Substitutions in a minibinder against a nicotinate-nucleotide adenylyltransferase

The target is the probable nicotinate-nucleotide adenylyltransferase from Moraxella, possibly a single domain of it, and the binder is a 66-residue minibinder.

Target sequence: MTTAPTIRAFLGGSFDPVHLSHLQMATHVHQALSQFIQNDPRGRFAKIDVSLLPTAGNPFKDKPTADTHRLEMLHLATQGTPIDIDTHELAQTPPVYTIDTVRHLRQIYPNDWLIFIMGQDSLHALPTWKDGDEILNFVNIWAFMRGDFKPVGDLSAQALENLTDDLGEFLTQNGRIYQDSTPITTMSSSMVRKMLADHNPEARQFLTKRVLDYIDKHAIYA

Starting binder sequence: MEKFDIYLTPIPFKNPLYPDDIVYNFHIEIESDKGDYWRIFFWYIENKKGEIVKYNFIEFYDSADD

The predicted pose of the binder on its target:
């Protein structure tokens, strides 16, 4: 009971702004893990935590969105859900590297399962990240597949050997990669920012009402 | 009687993972004048015959006494 680990999943991003695709990914992972724990006859897992993990703002953007605005939008977007917000990367001095975040998380959660949620494009770019070949030593990856993905490089041999579509196999060792074909809405924060700057009313299709109202109130991305 | 506002963000679109089908994604927010708040995430896949072949439904409720 007191020794069973927590499953901790993190969706990283700029969240500038947070949009419905982010929430679809986080809430889907939360539901899938909750069902998996509930149905685990061995009682191997105590609970789950799914967090959005905002990174520090880029000071070289033409119009950088303040961290306080991004964080408030994250609170509004996650309100009424079990999704948490982890502000570790916001507290760091840029540049923030994912390998440093995963080392930090392993230090504070030595006995828990750590999952990074990402799209297929990020998974295939992983070998190009700083110490990217070491990230899988610390975490598992929940990858959302994309049918329109054109890989810029191949997965490493380590990653290929660790692909699975079975949650039971996914949570057996670090470095496992779960391939998820859930149809997530295709969108990006940059596409949403452009729609808002152009006053395109279709932007509301990608945002929660509370986030959209906040953006309007503070004239963000105008 | 408790009054409710409903916000629905439907995004019917082609998803490249399902090129022969239509994927519908919905987020529904329901808020009462007492502060109750529901979040619903719902998607389904409709084939060429108009039949639903796959779906998922996620619901969260936040009580007004928060």
């Amino acid at each position: 009971m007191t020794t069973a680990p927590t499953i901790r999943a993190f969706l990283g991003g700029s969240f500038d702004p947070v949009h419905l695709s982010h929430l679809q990914m986080a809430t889907h992972v939360h539901q899938a893990l909750s069902q998996f724990i509930q149905n685990d006859p061995r009682g191997r897992f105590a609970k789950i935590d799914v967090s959005l993990l905002p990174t520090a703002g880029n000071p070289f953007k033409d119009k950088p969105t303040a961290d306080t605005h991004r964080l408030e939008m994250l609170h509004l977007a996650t309100q009424g859900t079990p999704i948490d917000i982890d502000t570790h990367e916001l507290a760091q001095t840029p540049p923030v590297y994912t390998i440093d975040t995963v080392r930090h998380l392993r230090q504070i959660y030595p006995n828990d399962w750590l999952i990074f949620i990402m799209g297929q494009d990020s998974l295939h770019a992983l070998p190009t990240w700083k110490d990217g070949d070491e990230i899988l030593n610390f975490v598992n990856i929940w990858a959302f597949m994309r049918g329109d993905f054109k890989p810029v490089g191949d997965l490493s041999a380590q990653a290929l050997e660790n692909l699975t579509d079975d949650l039971g196999e996914f949570l057996t060792q670090n470095g496992r990669i779960y391939q998820d074909s859930t149809p997530i809405t295709t969108m990006s924060s940059s596409m949403v920012r452009k729609m808002l700057a152009d006053h395109n009313p279709e932007a509301r299709q990608f945002l929660t009402k509370r986030v959209l109202d906040y953006i309007d109130k503070h004239a963000i991305y105008a | 009687m408790e009054k409710f506002d409903i916000y629905l963000t439907p995004i019917p679109f082609k998803n490249p993972l399902y090129p022969d089908d239509i994927v519908y994604n919905f987020h529904i927010e329901i808020e009462s004048d007492k502060g109750d708040y529901w979040r619903i995430f719902f998607w389904y896949i409709e084939n060429k015959k108009g039949e639903i072949v796959k779906y998922n439904f996620i619901e969260f409720y936040d009580s007004a006494d928060d």

Every structure and every outcome described here is a model's prediction; none has been measured in an experiment.

The first mutant is Asp62Lys, on the last strand of the binder. In the starting design Asp62 only grazes Gly80 of the target. In the Asp62Lys variant, the predicted bond with the target is stronger than in the starting design, and Lys62 is carried forward. The new side chain lies against Gly80, probably because lysine is longer. The gain is not a simple sum of contacts, since Asn15 and Asn25 lose hydrogen bonds to Ile184 and Thr185, and Ile45 leaves Pro183.

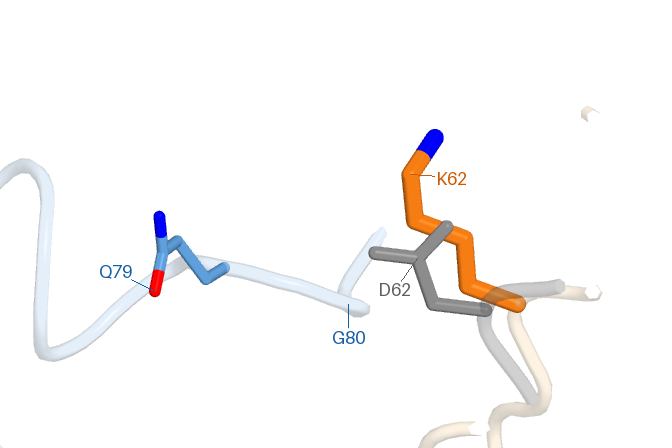
Close-up of Asp62Lys beside target residues Gln79 and Gly80, with the old side chain in gray, the new one in orange and the target in blue. Throughout, dashed lines are the polar contacts of just the one model drawn; the text goes by what most predictions agree on, which may be fewer bonds.

The next mutant, Thr9Val, changes a first-strand residue that rests on Leu20 and Gln205 of the target. Under Thr9Val, predicted binding to the target is essentially unaffected, and the running best keeps Thr9. Val9 sits against the same two residues, which fits the similar size of the two side chains. Nearby, the binder's Tyr7 gains hydrogen bonds to the backbone of Arg204 and Leu207, without a visible benefit.

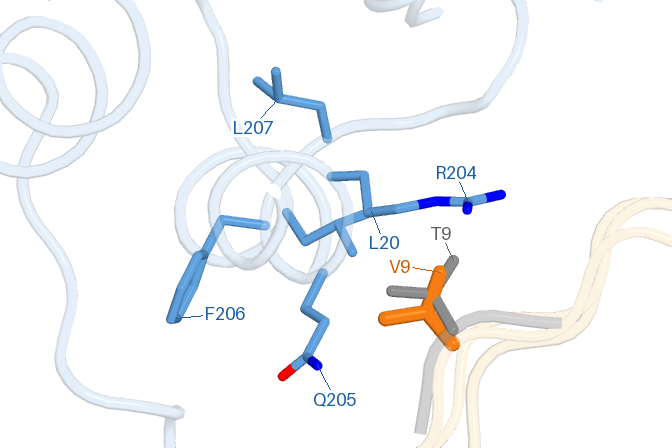
Close-up of Thr9Val with target residues Leu20, Arg204, Gln205, Phe206 and Leu207.

The next mutant is Phe13Tyr + Asn25Val + Tyr37Leu + Phe41Arg. In the running best, Phe13 covers Ile184 and Thr185, Asn25 hydrogen-bonds to Gln24 and to the backbone of Pro183, Tyr37 lies over Gln79, Gly80 and Arg210, and Phe41 sits against Leu23 and Thr27. As a result of these substitutions, predicted affinity decreases greatly, and none is kept. The model no longer places the binder reliably, so there are no new contacts to read. A charged arginine facing Leu23 is one plausible cause, but the four changes cannot be separated.

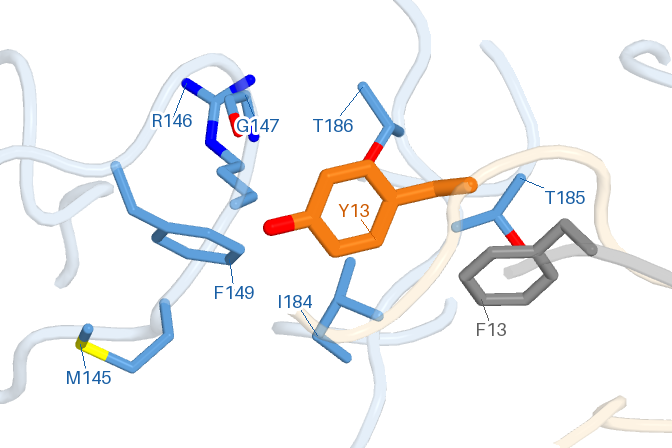
Close-up of Phe13Tyr, laid onto the earlier design's pose, near target residues Met145 to Gly147, Phe149 and Ile184 to Thr186.

Lys54Ala is a single substitution on the fourth strand, where Lys54 makes only marginal contact with Ser181 of the target. With Lys54Ala, the overall complex is predicted to be far more loosely bound, and Lys54 stays. The variant has no dependable pose. So slight a contact does not explain so large a loss, and the cause remains open.

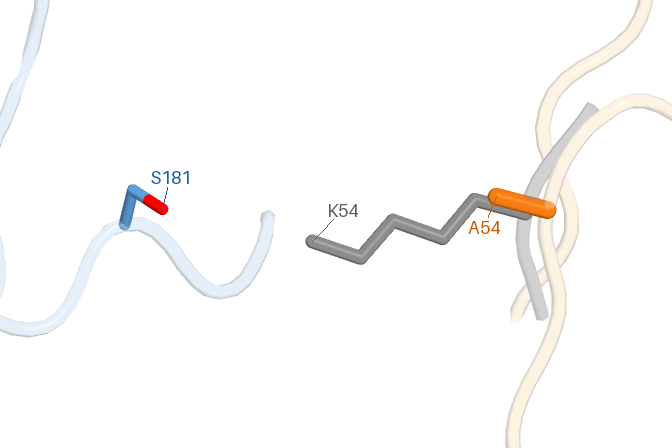
Close-up of Lys54Ala beside target residue Ser181.

The mutant Phe13Leu + Asn25Ser + Asn56Ile + Phe60Trp again touches several strands. Phe13 and Asn25 hold the contacts already described; Asn56 hydrogen-bonds to Gln31 of the target, and Phe60 covers Thr27, Thr81 and Pro82. For binding to the target, the combination is predicted to be severely harmful, and the running best is unchanged. The pose is again unreliable. Isoleucine cannot replace the side-chain hydrogen bond of Asn56, which may contribute, though the fault could lie with any of the four.

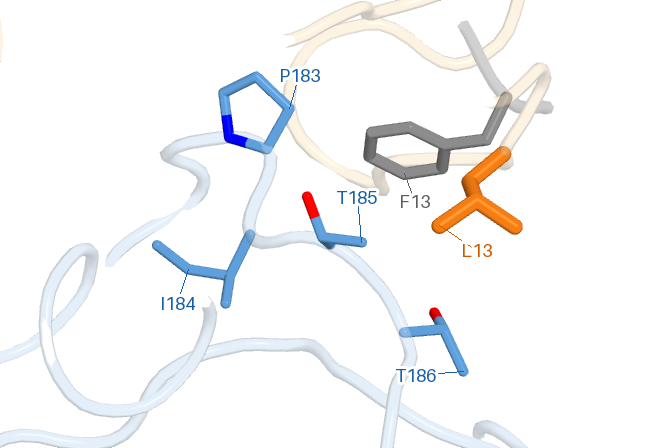
Close-up of Phe13Leu, laid onto the earlier design's pose, near target residues Pro183 to Thr186.

Tyr7Asp acts on the first strand, where Tyr7 leans on Lys209 of the target. With Tyr7Asp introduced, the predicted affinity of the binder for the target falls steeply, and Tyr7 is retained. Asp7 makes no lasting contact, and the neighbouring Thr9 and Ile11 lose their hold on Leu20, Gln205 and Thr185. New contacts from Asn25 to Thr185 and from Arg39 to Gly80 do not compensate. Aspartate carries the charge opposite to that of Lys209, but it is probably too small to replace the broad tyrosine ring.

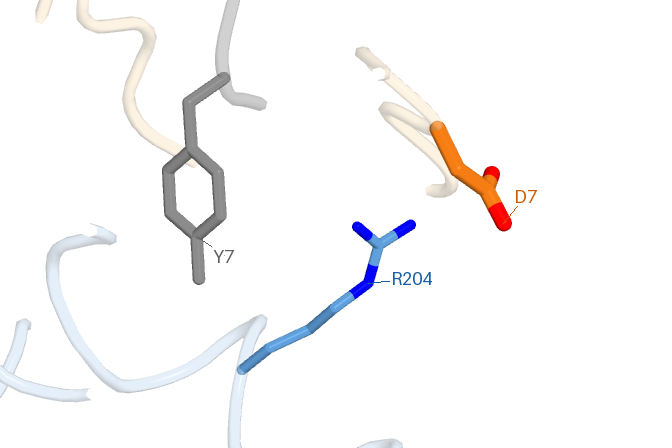
Close-up of Tyr7Asp near target residue Arg204, with the old binder laid onto the new pose.

Phe60His exchanges one ring for another at the fourth-strand position that covers Thr27, Thr81 and Pro82. In the Phe60His variant, the predicted bond with the target is weaker than in the running best, and Phe60 stays. His60 reaches the same three residues, so the contacts alone do not account for the loss. The greater polarity of histidine, a poorer match for the proline, is a likely reason.

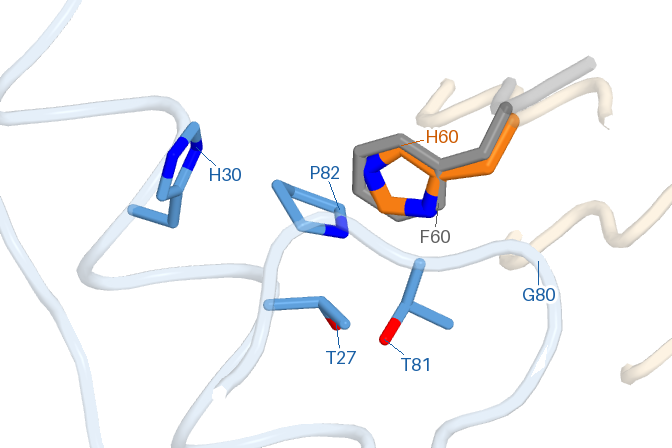
Close-up of Phe60His with target residues Thr27, His30, Gly80, Thr81 and Pro82.

The next mutant is Phe13Ser + Leu17Ile + Trp43Ile + Lys62Leu. Besides Phe13 and Lys62, it changes Leu17, a loop residue set against Met145 and Ser181, and Trp43, a third-strand residue lying on Thr182 and Pro183. Under these substitutions, binding to the target is predicted to be worse, and all four are dropped. Ser13 hydrogen-bonds to Thr185, Ile17 keeps Ser181 but loses Met145, Ile43 has only faint contact with Gln24 and Thr182, and Leu62 still covers Gly80. Elsewhere, Lys54 gains a hydrogen bond to Thr182, while Tyr18 loses one to the backbone of Ser181. The smaller side chains at positions 13 and 43 probably cover less of the target, but no single change can be blamed.

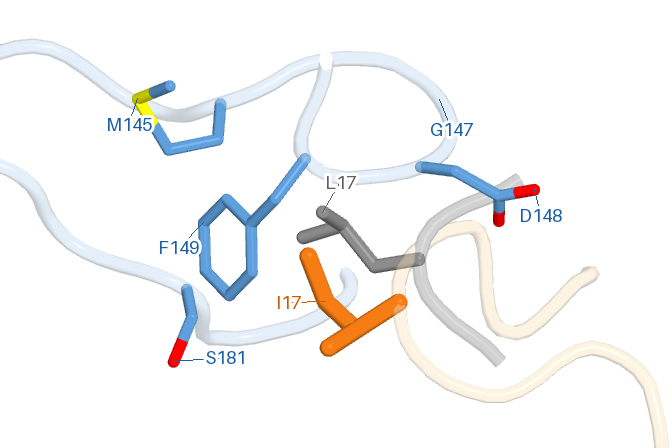
Close-up of Leu17Ile with target residues Met145, Gly147, Asp148, Phe149 and Ser181.

Arg39Gln alters a third-strand residue whose side chain hydrogen-bonds to the backbone of Ala77 and Gln79 and also rests on Thr81. As a result of Arg39Gln, predicted affinity holds at about the same level, and the running best keeps Arg39 for now. Gln39 preserves the hydrogen bonds and gives up Thr81. The likely reading is that the polar end of the side chain matters here more than its length or charge.

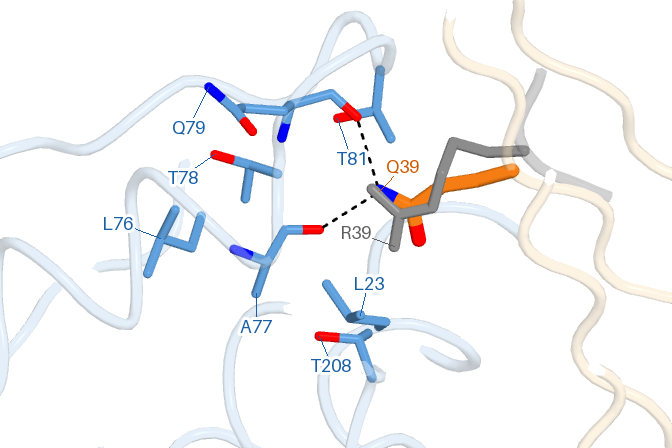
Close-up of Arg39Gln with target residues Leu23, Leu76 to Gln79, Thr81 and Thr208.

The next mutant is Phe13Met + Glu29Leu + Phe57Glu + Ile58Phe. Glu29 lies along Thr208 and Lys209 and hydrogen-bonds to the backbone of Lys209; Phe57 holds Gln31 through its own backbone; Ile58 sits against Thr27 and Gln31. With these four changes, the overall complex is predicted to be far more loosely bound, and none is adopted. No trustworthy pose emerges. Leucine at position 29 cannot form the side-chain hydrogen bond, a possible factor among several.

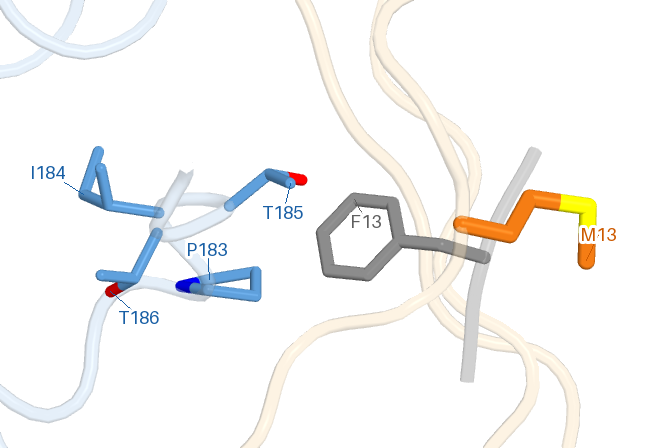
Close-up of Phe13Met with target residues Pro183 to Thr186.

Leu17Glu + Ile45Gly + Phe57Leu + Ile58Thr comes next. Leu17, Phe57 and Ile58 have the roles given above, while Ile45, on the third strand, has only light contact with Pro183. For binding to the target, this combination is predicted to be strongly harmful, and the running best stands. The pose is lost once more. A charged glutamate is a poor substitute for leucine beside Met145, which may matter, but the mutant does not isolate it.

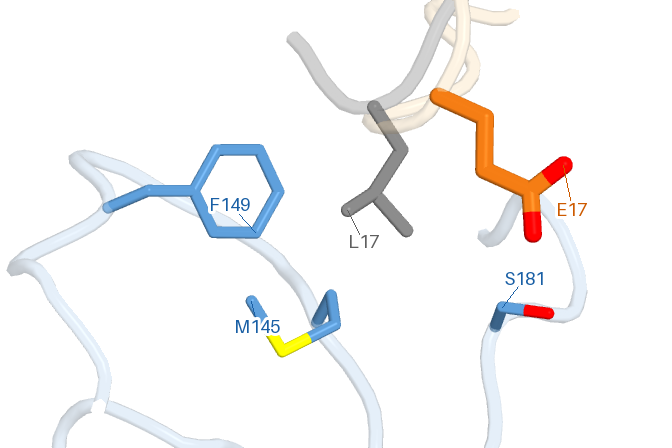
Close-up of Leu17Glu, laid onto the earlier design's pose, near target residues Met145, Phe149 and Ser181.

The mutant Tyr37Asn + Ile58Thr + Tyr61Asp + Lys62Leu gathers its changes on the third and fourth strands. Tyr37 covers Gln79, Gly80 and Arg210, Ile58 meets Thr27 and Gln31, and Tyr61 and Lys62 both lie near Gly80, Tyr61 only lightly. With these substitutions introduced, the predicted affinity of the binder for the target falls sharply, and all are discarded. The model gives no reliable placement. Asparagine lacks the aromatic surface of Tyr37, a plausible but unproven contributor.

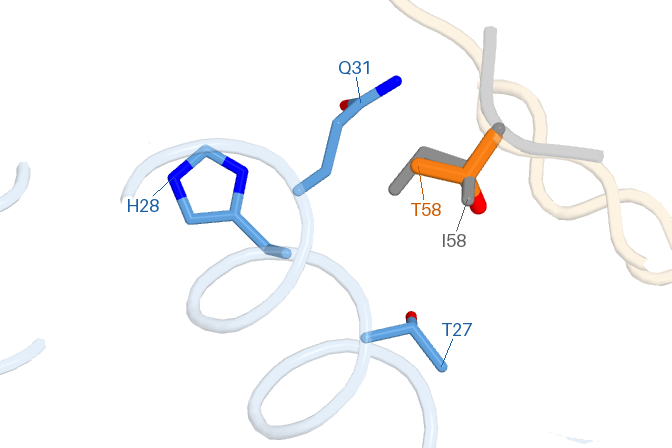
Close-up of Ile58Thr with target residues Thr27, His28 and Gln31.

Leu17Phe tests the loop position by itself, with Leu17 resting on Met145 and Ser181. In the Leu17Phe variant, the predicted bond with the target is much weaker than in the running best, and Leu17 remains. No dependable pose is found. Phenylalanine is just as greasy but larger, so the space available beside these residues is probably limited.

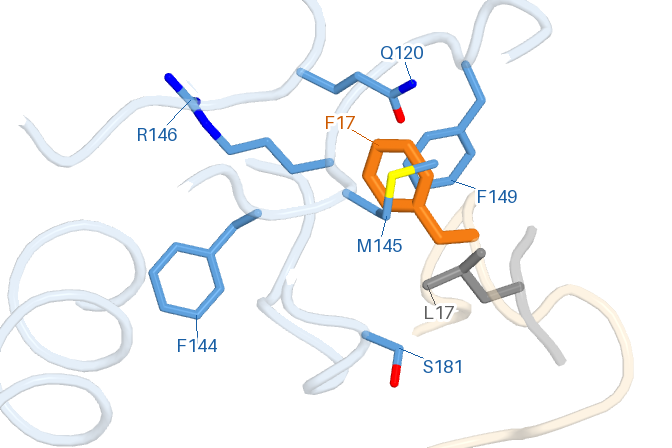
Close-up of Leu17Phe, laid onto the earlier design's pose, near target residues Gln120, Phe144 to Arg146, Phe149 and Ser181.

The next mutant is Pro10Lys + Phe26Tyr + Arg39Gln + Phe57Leu. Pro10 touches Gln205 only lightly, Phe26 has no steady contact with the target, Arg39 hydrogen-bonds to the backbone of Ala77 and Gln79, and Phe57 bonds to Gln31 through its backbone. Under these substitutions, binding to the target is predicted to be better, and all four join Lys62 in the running best. The contacts at the changed positions hardly move, apart from the loss of Thr81 at position 39. Elsewhere, Tyr18 gains a hydrogen bond to Ser181, and Asn25 exchanges Gln24 for Thr185. Arg39Gln alone leaves the prediction level, so the gain probably needs at least one of the other changes; the contacts do not show which.

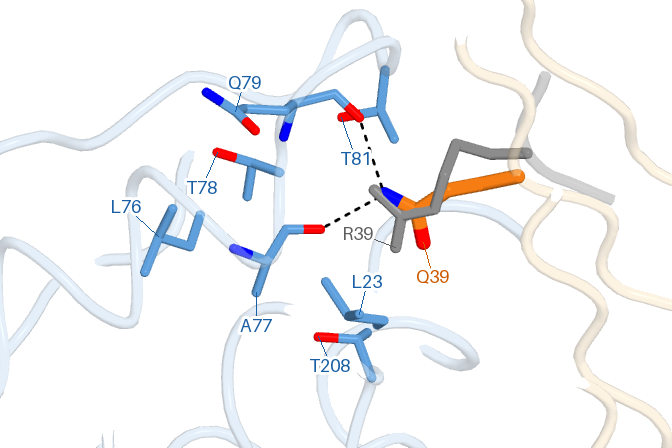
Close-up of Arg39Gln, in the four-substitution mutant, with target residues Leu23, Leu76 to Gln79, Thr81 and Thr208.

Thr9Leu + Phe13Ile + Asn25Asp + Phe60Lys is built on this updated design. Here Thr9 rests on Gln205, Phe13 on Pro183 and Thr185, and Phe60 on Thr27, Gly80, Thr81 and Pro82, while Asn25 hydrogen-bonds to Thr185 and the backbone of Pro183. As a result of the four changes, predicted affinity decreases greatly, and none is kept. Leu9 still meets Gln205, Ile13 keeps only Thr185, Asp25 loses the bond to Pro183, and Lys60 finds no stable partner. Asn56 also loses Gln31. Replacing an aromatic ring with a charged chain at position 60 is a likely part of the damage, though not an isolated one.

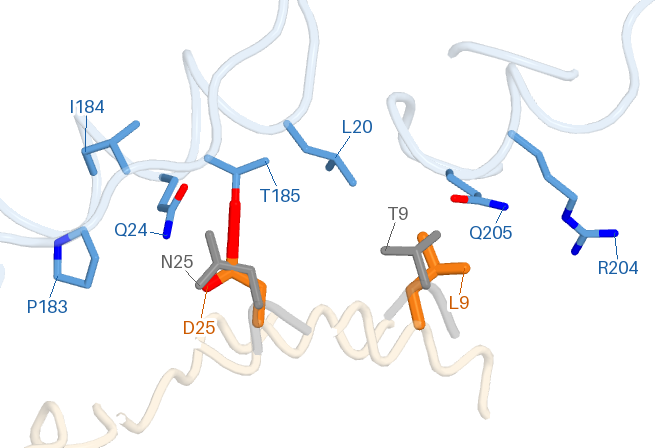
Close-up of Asn25Asp and Thr9Leu with target residues Leu20, Gln24, Pro183 to Thr185, Arg204 and Gln205.

The next mutant is Tyr7Gln + Leu17Ser + Gln39Met + Leu57Ile. Tyr7 now lies over Arg204, Thr208 and Lys209 and hydrogen-bonds to the backbone of Arg204; Leu17, Gln39 and Leu57 hold Met145 and Ser181, the backbone of Ala77 and Gln79, and Gln31 respectively. With these substitutions, the overall complex seems far more loosely bound in the prediction, and the running best is unchanged. Gln7 keeps Lys209 and bonds to the backbone of Leu207, Ser17 loses Met145, Met39 trades its hydrogen bonds for contact with Thr81, and Ile57 keeps its backbone bond. The combined loss of aromatic, greasy and polar contacts probably matters, without a clear culprit.

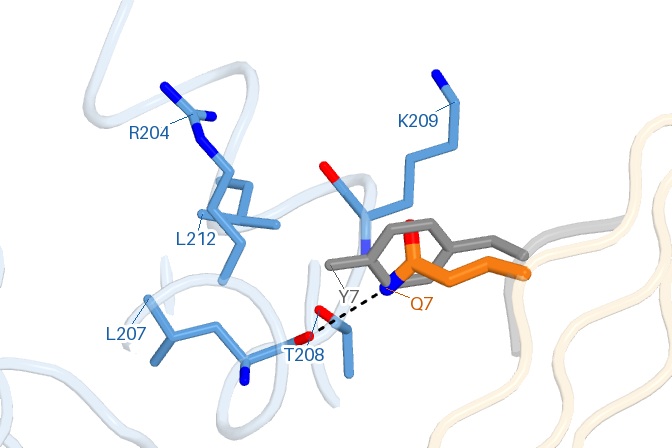
Close-up of Tyr7Gln with target residues Arg204, Leu207 to Lys209 and Leu212.

Thr9His + Pro16Gln + Glu29Tyr + Tyr37Asp also starts from the updated design. Thr9 rests on Gln205, Pro16 on Gly147, and Tyr37 on Gln79 and Arg210, while Glu29 keeps its contacts with Thr208 and Lys209. For binding to the target, the combination is predicted to be severely harmful, and it is set aside. His9 has no steady contact, Gln16 reaches Gly147 and Asp148, Tyr29 bonds to Arg210 but loses Thr208, and Asp37 forms a salt bridge with Arg210. That new bridge probably adds little, since Glu31 of the binder already pairs with the same arginine.

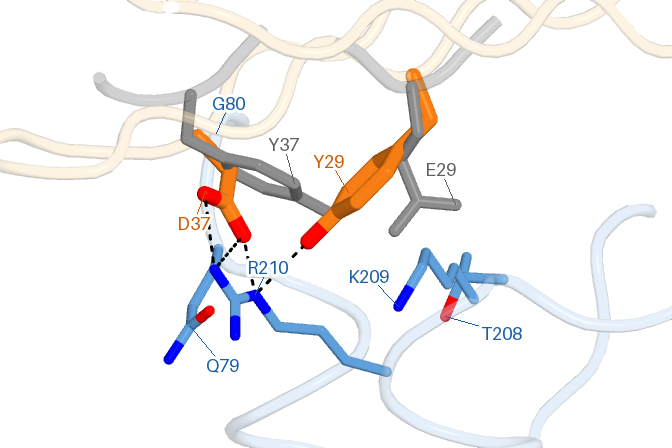
Close-up of Glu29Tyr and Tyr37Asp with target residues Gln79, Gly80 and Thr208 to Arg210.

The best design overall is therefore the mutant carrying Pro10Lys + Phe26Tyr + Arg39Gln + Phe57Leu + Asp62Lys, predicted to bind better than the starting design.

Final binder sequence: MEKFDIYLTKIPFKNPLYPDDIVYNYHIEIESDKGDYWQIFFWYIENKKGEIVKYNLIEFYKSADD

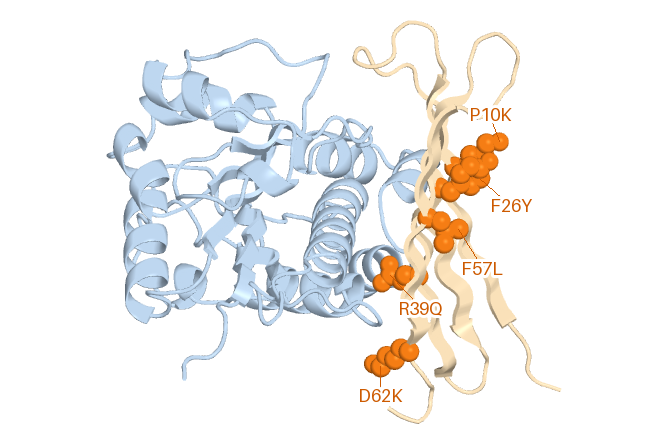
The whole final complex, with the target in pale blue, the binder in pale orange and the side chains that differ from the start as orange spheres.

Taken together, the predictions favor a binder that keeps well-fitted greasy and aromatic side chains over this target and adds polar groups where they meet its backbone. The clearest evidence comes from single substitutions. Position 7 needs the tyrosine ring over the Lys209 region, and aspartate is to be avoided. Position 17 needs leucine beside Met145 and Ser181, since phenylalanine alone is costly. Position 60 favors phenylalanine over Thr27, Thr81 and Pro82, with histidine a weaker choice. Lys54 is worth keeping although its contacts do not say why. Lysine suits position 62, next to Gly80. Two positions are more forgiving: valine replaces Thr9 at no clear cost, and glutamine replaces Arg39 while still bonding to the backbone of Ala77 and Gln79.

Other lessons are less certain because the changes came in groups. Every replacement of Phe13, Asn25, Glu29, Tyr37 or Ile58 belongs to a mutant that loses predicted affinity, so caution favors leaving them alone: an aromatic near Thr185, an amide near Pro183 and Thr185, an acid near the backbone of Lys209, an aromatic near Arg210, and a greasy side chain near Thr27 and Gln31. Leucine at position 57 appears in both a better and a worse combination, so its own effect is unknown. What the predictions most clearly advise against is trading a ring for a small or charged side chain at position 7, enlarging Leu17, or counting on a new salt bridge to Arg210 to repair contacts lost elsewhere.